# Mutations in a minibinder against a bacterial EthD family reductase

The target was a bacterial EthD family reductase, possibly one domain of a larger protein. The site considered here comprised a mostly helical stretch with neighbouring strands and loops.

Target sequence: MIHFVAFYKHPEDVAAFDKAYWETHIPLIKKVPGLQNVAAHKFWPGKEGPAPYYMMAVLSFADKDAFKAGMKSPEMAEAGANLMSFAKGFVEFQTTETVTGA

Starting minibinder (82 residues): MSLSSRRRRRLIRILIRALEEALESENPREAVEAVWESAITVVEEEGSDEPPAFRFDFKYSDNMKEVLRRLIRRLERVLRRM

Backbone model:
């Protein structure tokens, strides 16, 4: 399974970020073809203060072909452009593959 | 024009607009983060050998705006050939 992971640093205006994310961004993400799941995870505080990130979002695709189809969809590009309107400068992305650790 | 060609044109236009908006940013590299992989995927599917150079420049270039202008021109060429 392929996961496209967004790491969000701490927004200056958390209420504005949450509103844009849940009310506008998530509906756009849900239109992406081949997306099996989207989950948002908030970080617990670190040992010496806040974690380096506020939240991470995990977008799950069945395999490389589904991931590539999703990434080249207009729906994903529209969602990405929307994200840049409110999260520019404090979001980072990584693509991961599930490895079995049973 | 086929439905798949119309969707691909729409994708490319969205990407070009997002890259053009990033040119106005104080930090162009961060401004394109959400669309960068999609843009590189389009160039890769066109059969170009440029994707490794774009990936290197995305990470390390001191002149990100020039990298973005090159990518925009490449995407515009793809769009014109469709």
């Amino acid at each position: 399974m392929i996961h496209f992971v967004a790491f969000y640093k701490h927004p200056e205006d958390v209420a504005a970020f949450d509103k844009a994310y849940w009310e506008t961004h998530i509906p756009l993400i849900k239109k992406v073809p081949g997306l099996q799941n989207v989950a948002a995870h908030k970080f617990w505080p670190g040992k010496e203060g806040p974690a380096p990130y506020y939240m991470m979002a995990v977008l799950s695709f069945a395999d490389k072909d589904a991931f590539k189809a999703g990434m080249k969809s207009p729906e994903m590009a529209e969602a990405g452009a929307n994200l840049m309107s409110f999260a520019k400068g404090f979001v980072e992305f990584q693509t991961t593959e599930t490895v079995t650790g049973a | 024009m086929s439905l798949s060609s119309r969707r691909r044109r729409r994708l490319i236009r969205i990407l070009i607009r997002a890259l053009e908006e990033a040119l106005e940013s104080e930090n162009p590299r961060e401004a394109v983060e959400a669309v960068w992989e999609s843009a590189i995927t389009v160039v890769e599917e066109e059969g170009s050998d440029e994707p490794p150079a774009f990936r290197f420049d995305f990470k390390y270039s001191d002149n990100m705006k020039e990298v973005l202008r090159r990518l925009i021109r490449r995407l515009e060429r793809v769009l014109r050939r469709m």

All structures were predicted, and the binding outcomes were computed from them rather than measured. Each candidate was compared with the reference, the best design up to that point. The first reference was the starting design, which could not be placed reliably on the target.

## 1. L11I and E45A

With L11I and E45A, predicted binding went down. The mutations moved a side-chain branch point in binder helix 1 and removed a negative charge from helix 3. Neither design had a dependable pose, so contacts could not explain the decline.

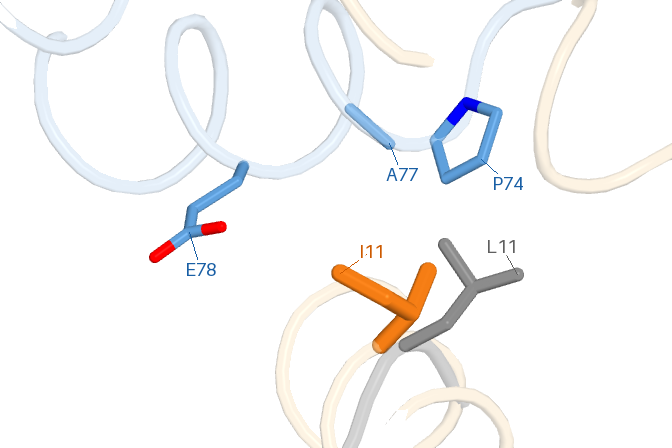
L11I near target Pro74, Ala77 and Glu78, with the earlier binder overlaid on the candidate's pose (old side chain gray, new orange, target residues blue). Throughout, dashed lines are the polar contacts of just the one model drawn; the description keeps to bonds found in a majority of the models.

## 2. L11N and V35I

The L11N/V35I candidate was expected to bind more weakly than the reference. Binder position 11 became polar and loop position 35 gained a methylene group, but the binding geometry remained uncertain.

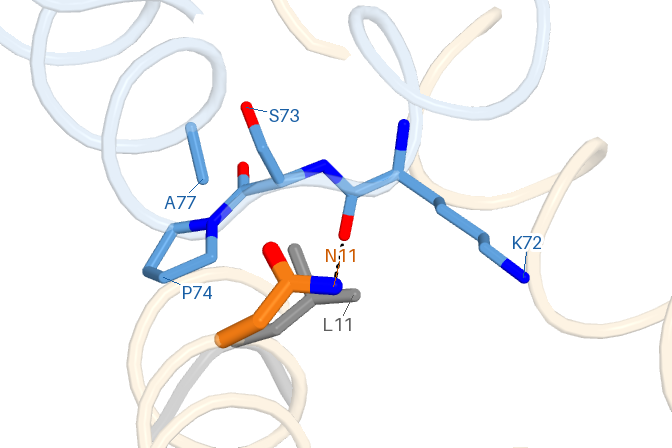
L11N beside target Lys72, Ser73, Pro74 and Ala77.

## 3. R7T and S25F

Modelled with the target, the R7T/S25F candidate appeared to be a weaker binder. It lost a positive charge in helix 1 and gained an aromatic ring in a loop, without acquiring a reliable pose.

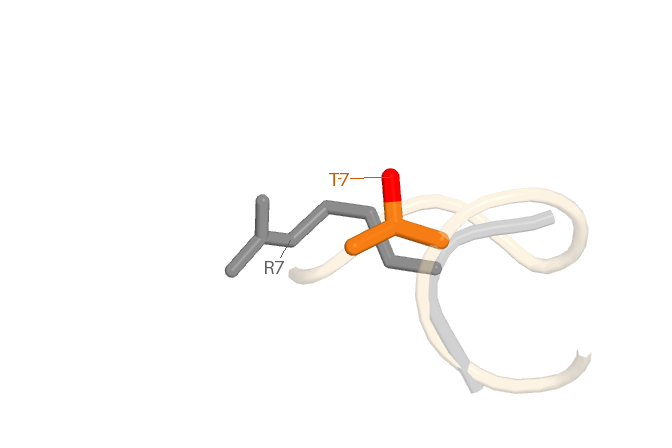
R7T, with the earlier binder overlaid and no target residue close enough to draw.

## 4. R7W and E30D

R7W and E30D probably left the binder less tightly bound, according to the prediction. A bulky indole replaced binder Arg7, and position 30 was shortened but stayed acidic. No trustworthy contacts emerged.

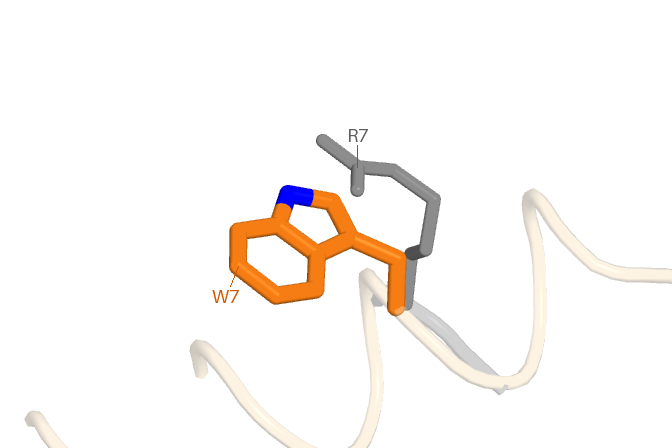
R7W, with the earlier binder superimposed and no target residue nearby.

## 5. L11M and E37S

The binder with L11M and E37S underperformed the reference in predicted binding. It carried a flexible thioether in helix 1 and a small hydroxyl side chain in place of an acid in helix 3. Its placement stayed unresolved.

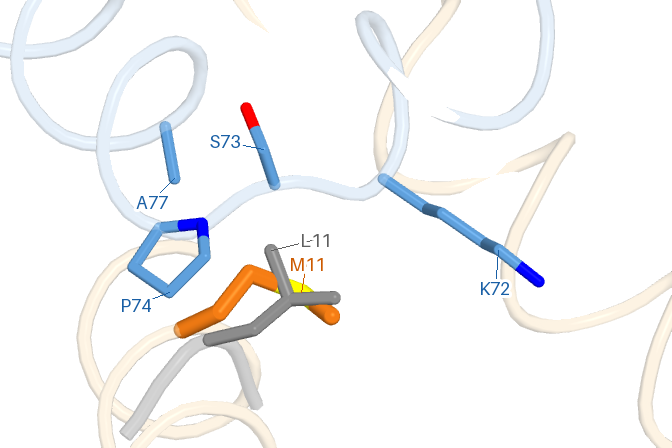
L11M alongside target Lys72, Ser73, Pro74 and Ala77.

## 6. L15I and V35M

When L15I and V35M were introduced, computed binding fell. Both altered side-chain shape while preserving hydrophobicity, and the modelled complex was too uncertain to suggest a cause.

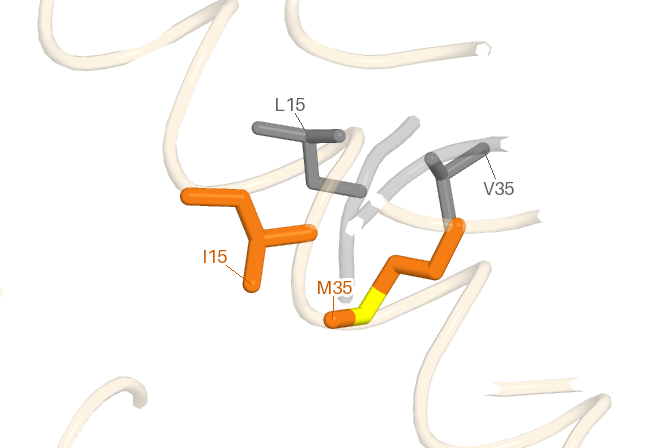
V35M and L15I, with the earlier binder overlaid and no target residue within drawing range.

## 7. L11I and V32I

The L11I/V32I candidate was predicted to show weaker binding than the reference. These conservative mutations in binder helices 1 and 2 left the interface undefined.

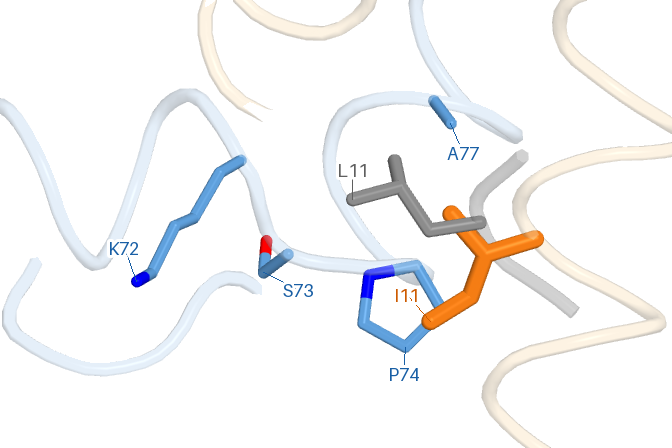
L11I next to target Lys72, Ser73, Pro74 and Ala77.

## 8. R10K and S25V

In the modelled complex, the R10K/S25V candidate seemed a weaker binder. Binder position 10 kept its charge and loop position 25 became hydrophobic, again without a credible pose. The starting design remained the reference.

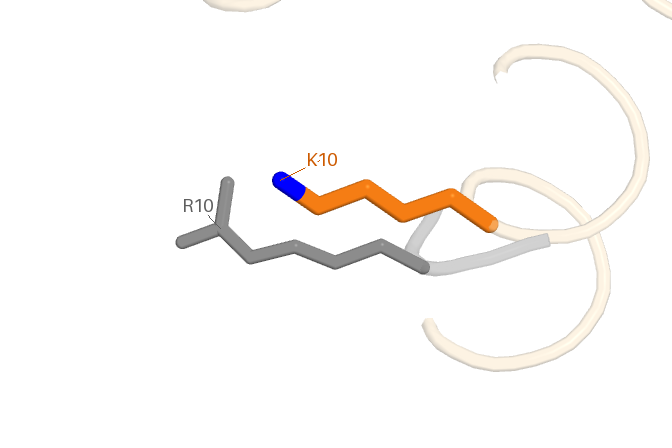
R10K, with the earlier binder superimposed and no target residue close by.

## 9. E30S and V35H

E30S and V35H were predicted to leave the binder much more tightly bound. A well-defined pose appeared, in which binder Ser30 hydrogen-bonded to the backbone of target Gly89. Binder His35 hydrogen-bonded to the backbone of target Ala77 and Ala81 and lay against both, as well as Gly80.

Small residues such as these leave the target backbone accessible to polar side chains. Removing the long, acidic Glu30 from the binder may also have eased its approach, although neither mutation was tested alone. Both were carried forward.

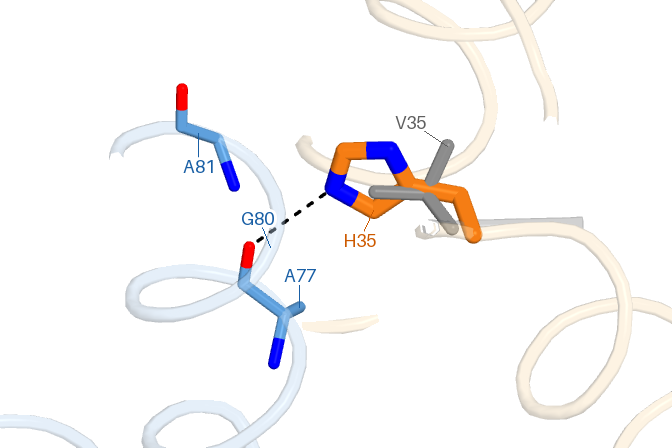
V35H with target Ala77, Gly80 and Ala81.

## 10. S38N and E45D

The binder with S38N and E45D fell short of the reference in predicted binding. Binder Ser38 had hydrogen-bonded to the backbone of target Met71, while binder Glu45 had rested against target Lys72 and formed a salt bridge with it. Neither replacement held a steady contact. Aspartate retains the charge but may have lacked the reach, and asparagine may have fitted poorly in the space occupied by serine.

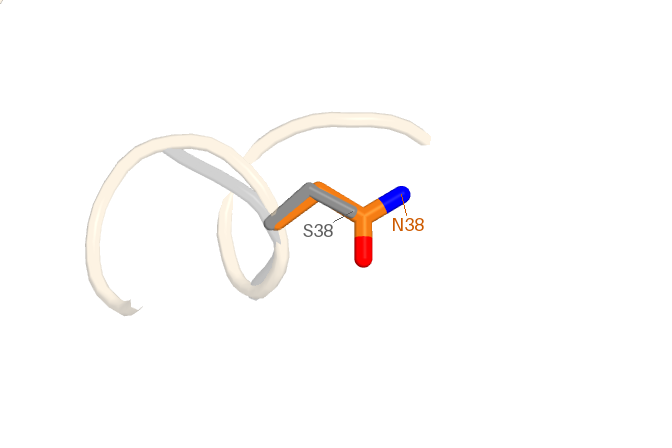
S38N, with the earlier binder overlaid and no target residue near enough to show.

## 11. R7M and A31G

With R7M and A31G, predicted binding dropped sharply, and the pose became unreliable. Binder Arg7 had packed against target Pro74 and formed a salt bridge with Glu75, which neutral methionine cannot do. Binder Ala31 had only grazed target Met84 and Lys88, but glycine may have destabilised helix 2.

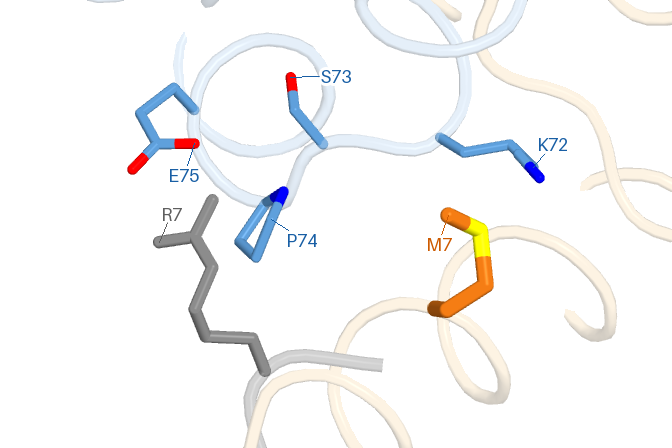
R7M laid onto the earlier pose, near target Lys72, Ser73, Pro74 and Glu75.

## 12. R7L and L15I

The R7L/L15I candidate was expected to bind far more weakly than the reference. It also lacked a dependable pose, consistent with a role for the salt bridge from binder Arg7 to target Glu75. However, binder Leu15 had lightly touched target Ala77, and its β-branched replacement could have contributed.

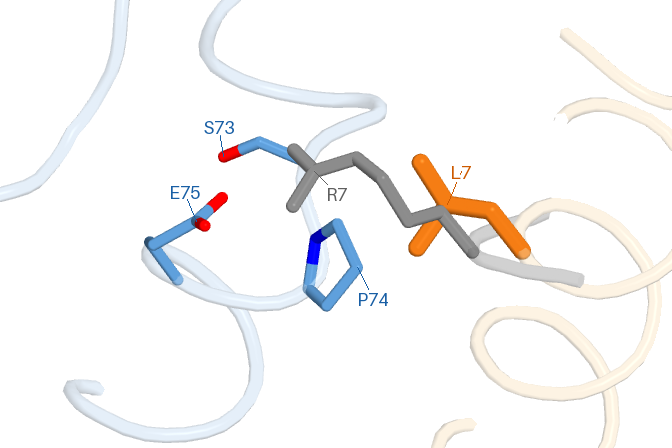
R7L laid onto the earlier pose, beside target Ser73, Pro74 and Glu75.

## 13. L11A and T41Y

Modelled with the target, the L11A/T41Y candidate appeared to be a much stronger binder. Binder Leu11 had contacted target Lys72 and Pro74, whereas alanine kept only Pro74. Binder Tyr41 retained threonine's contacts with target Lys68, Met71 and Lys72 and also reached Phe67.

Elsewhere, binder Ala31, Ala34 and Val42 gained packing against target Lys88, Phe93 and Lys72, respectively. Binder His35 stopped packing against target Ala77, and binder Glu37 lost target Phe67 and Met71. Less bulk at position 11, more nonpolar surface at 41, or both may have let the helices settle better. This candidate became the reference.

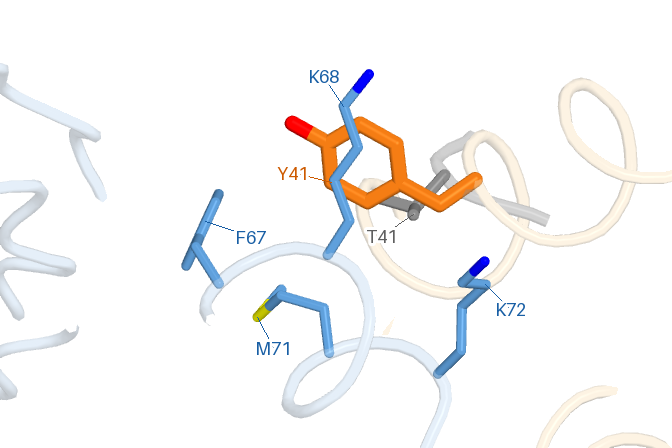
T41Y among target Phe67, Lys68, Met71 and Lys72.

## 14. E24K and A34I

E24K and A34I probably loosened binding, according to the model. Binder position 24 made no persistent target contact with either charge. Binder Ile34 kept alanine's contacts with target Gly80, Met84 and Phe93 and added Leu83 and Val91.

Binder Glu37 regained target Met71, but binder Ile14 and Ala31 lost their packing against target Glu78 and Lys88, respectively. The added bulk may have disturbed the wider fit, though an effect of the charge reversal could not be excluded.

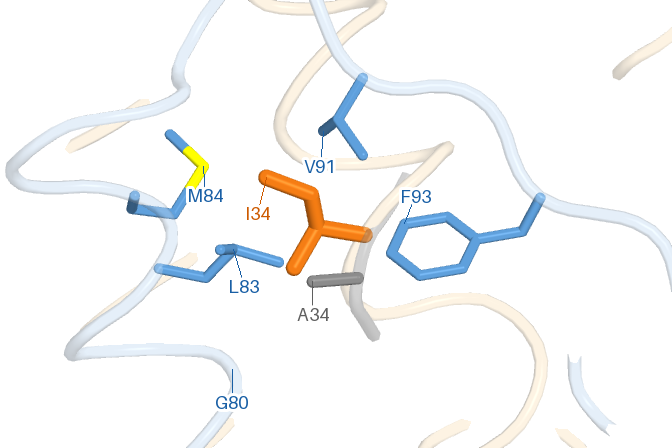
A34I with target Gly80, Leu83, Met84, Val91 and Phe93.

## 15. S38V and E45M

The binder with S38V and E45M greatly underperformed the reference in predicted binding and could no longer be placed reliably. Valine lacks the hydroxyl that suited binder Ser38 to the backbone of target Met71, and methionine cannot form the salt bridge to target Lys72. Either loss may have unseated helix 3.

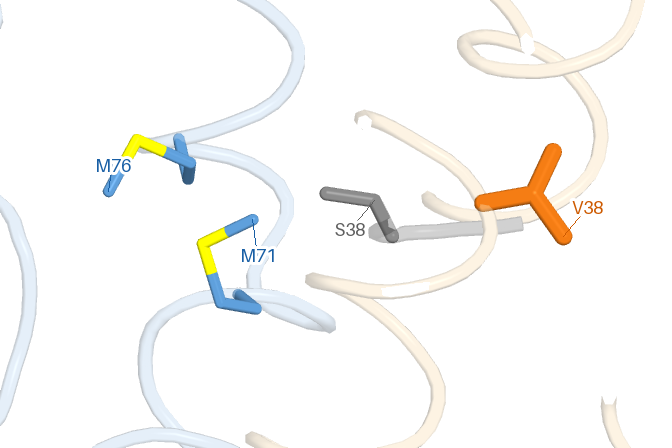
S38V laid onto the earlier pose, near target Met71 and Met76.

## 16. I14R and A31I

When I14R and A31I were introduced, computed binding fell steeply, leaving no credible pose. Binder Ile14 had lain against target Ala77 and Glu78, and binder Ala31 against target Lys88. Arginine may have spoiled the nonpolar packing despite the nearby acid, or isoleucine may have crowded position 31.

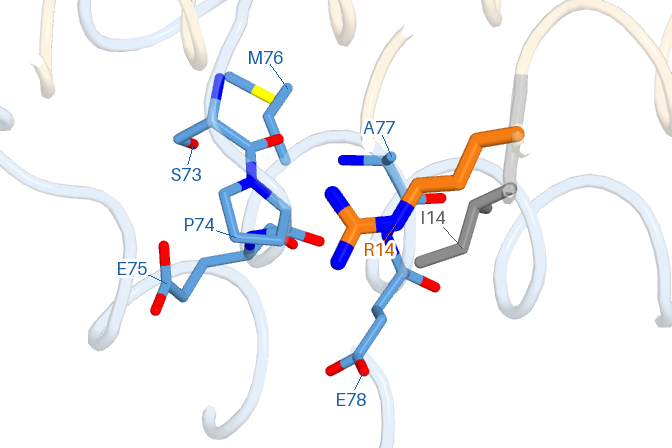
I14R laid onto the earlier pose, alongside target Ser73 through Glu78.

## 17. H35V and Y41L

The H35V/Y41L candidate was predicted to bind more strongly than the reference. Restoring binder Val35 gave up histidine's backbone hydrogen bonds and shifted its packing from target Gly80 and Ala81 to Gly80 and Met84. Binder Leu41 kept target Lys68, Met71 and Lys72 but lost Phe67.

Binder Ala34 exchanged target Met84 and Phe93 for Leu83, binder Glu37 gained target Phe4 and Met71, and binder Glu44 lost a salt bridge to target Lys68. Compact aliphatic side chains may have suited these methionine-bearing patches, and neither ring was essential in this combination. Both mutations were kept.

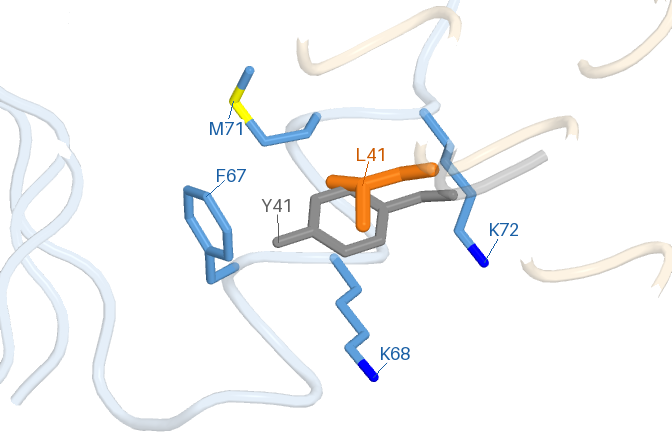
Y41L with target Phe67, Lys68, Met71 and Lys72.

## The resulting design and the target's preferences

Candidate 17 was the best overall, with far better predicted binding than the starting design, from which it differed by L11A, E30S and T41L.

Final sequence: MSLSSRRRRRAIRILIRALEEALESENPRSAVEAVWESAILVVEEEGSDEPPAFRFDFKYSDNMKEVLRRLIRRLERVLRRM

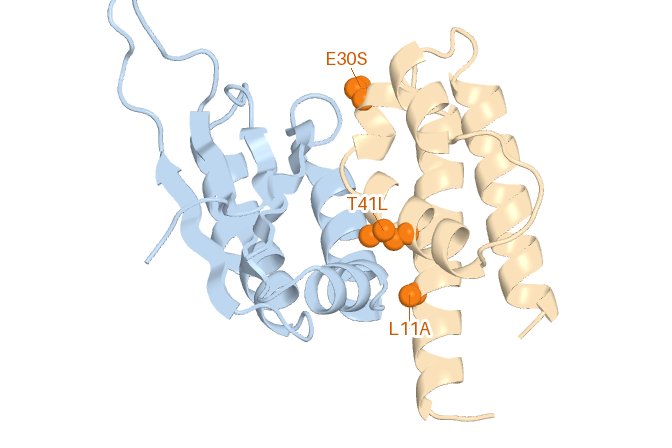
The final complex, with the target pale blue, the binder pale orange and side chains differing from the start as orange spheres.

In binder helix 1, the predictions favoured a design with Arg7 and Arg10 paired with target Glu75 and Glu78, a small Ala11 against target Pro74, and hydrophobic Ile14 and Leu15 over target Ala77. In binder helix 3, they favoured a small hydrogen-bonding Ser38 at the target Met71 backbone, a sizeable hydrophobic residue at 41, and a long acid at 45 reaching target Lys72.

Between these helices, the favoured binder had Ser30, although it retained no steady contact, and Glu33, hydrogen-bonded to the target Phe93 backbone. Its compact Ala31, Ala34 and Val35 together covered target Gly80, Leu83, Met84 and Lys88.

Because mutations came in pairs, individual effects remained inferences. With that limit, the predictions argued against removing the charge at binder position 7, replacing Ser38 and Glu45, charging position 14, or enlarging positions 31 and 34.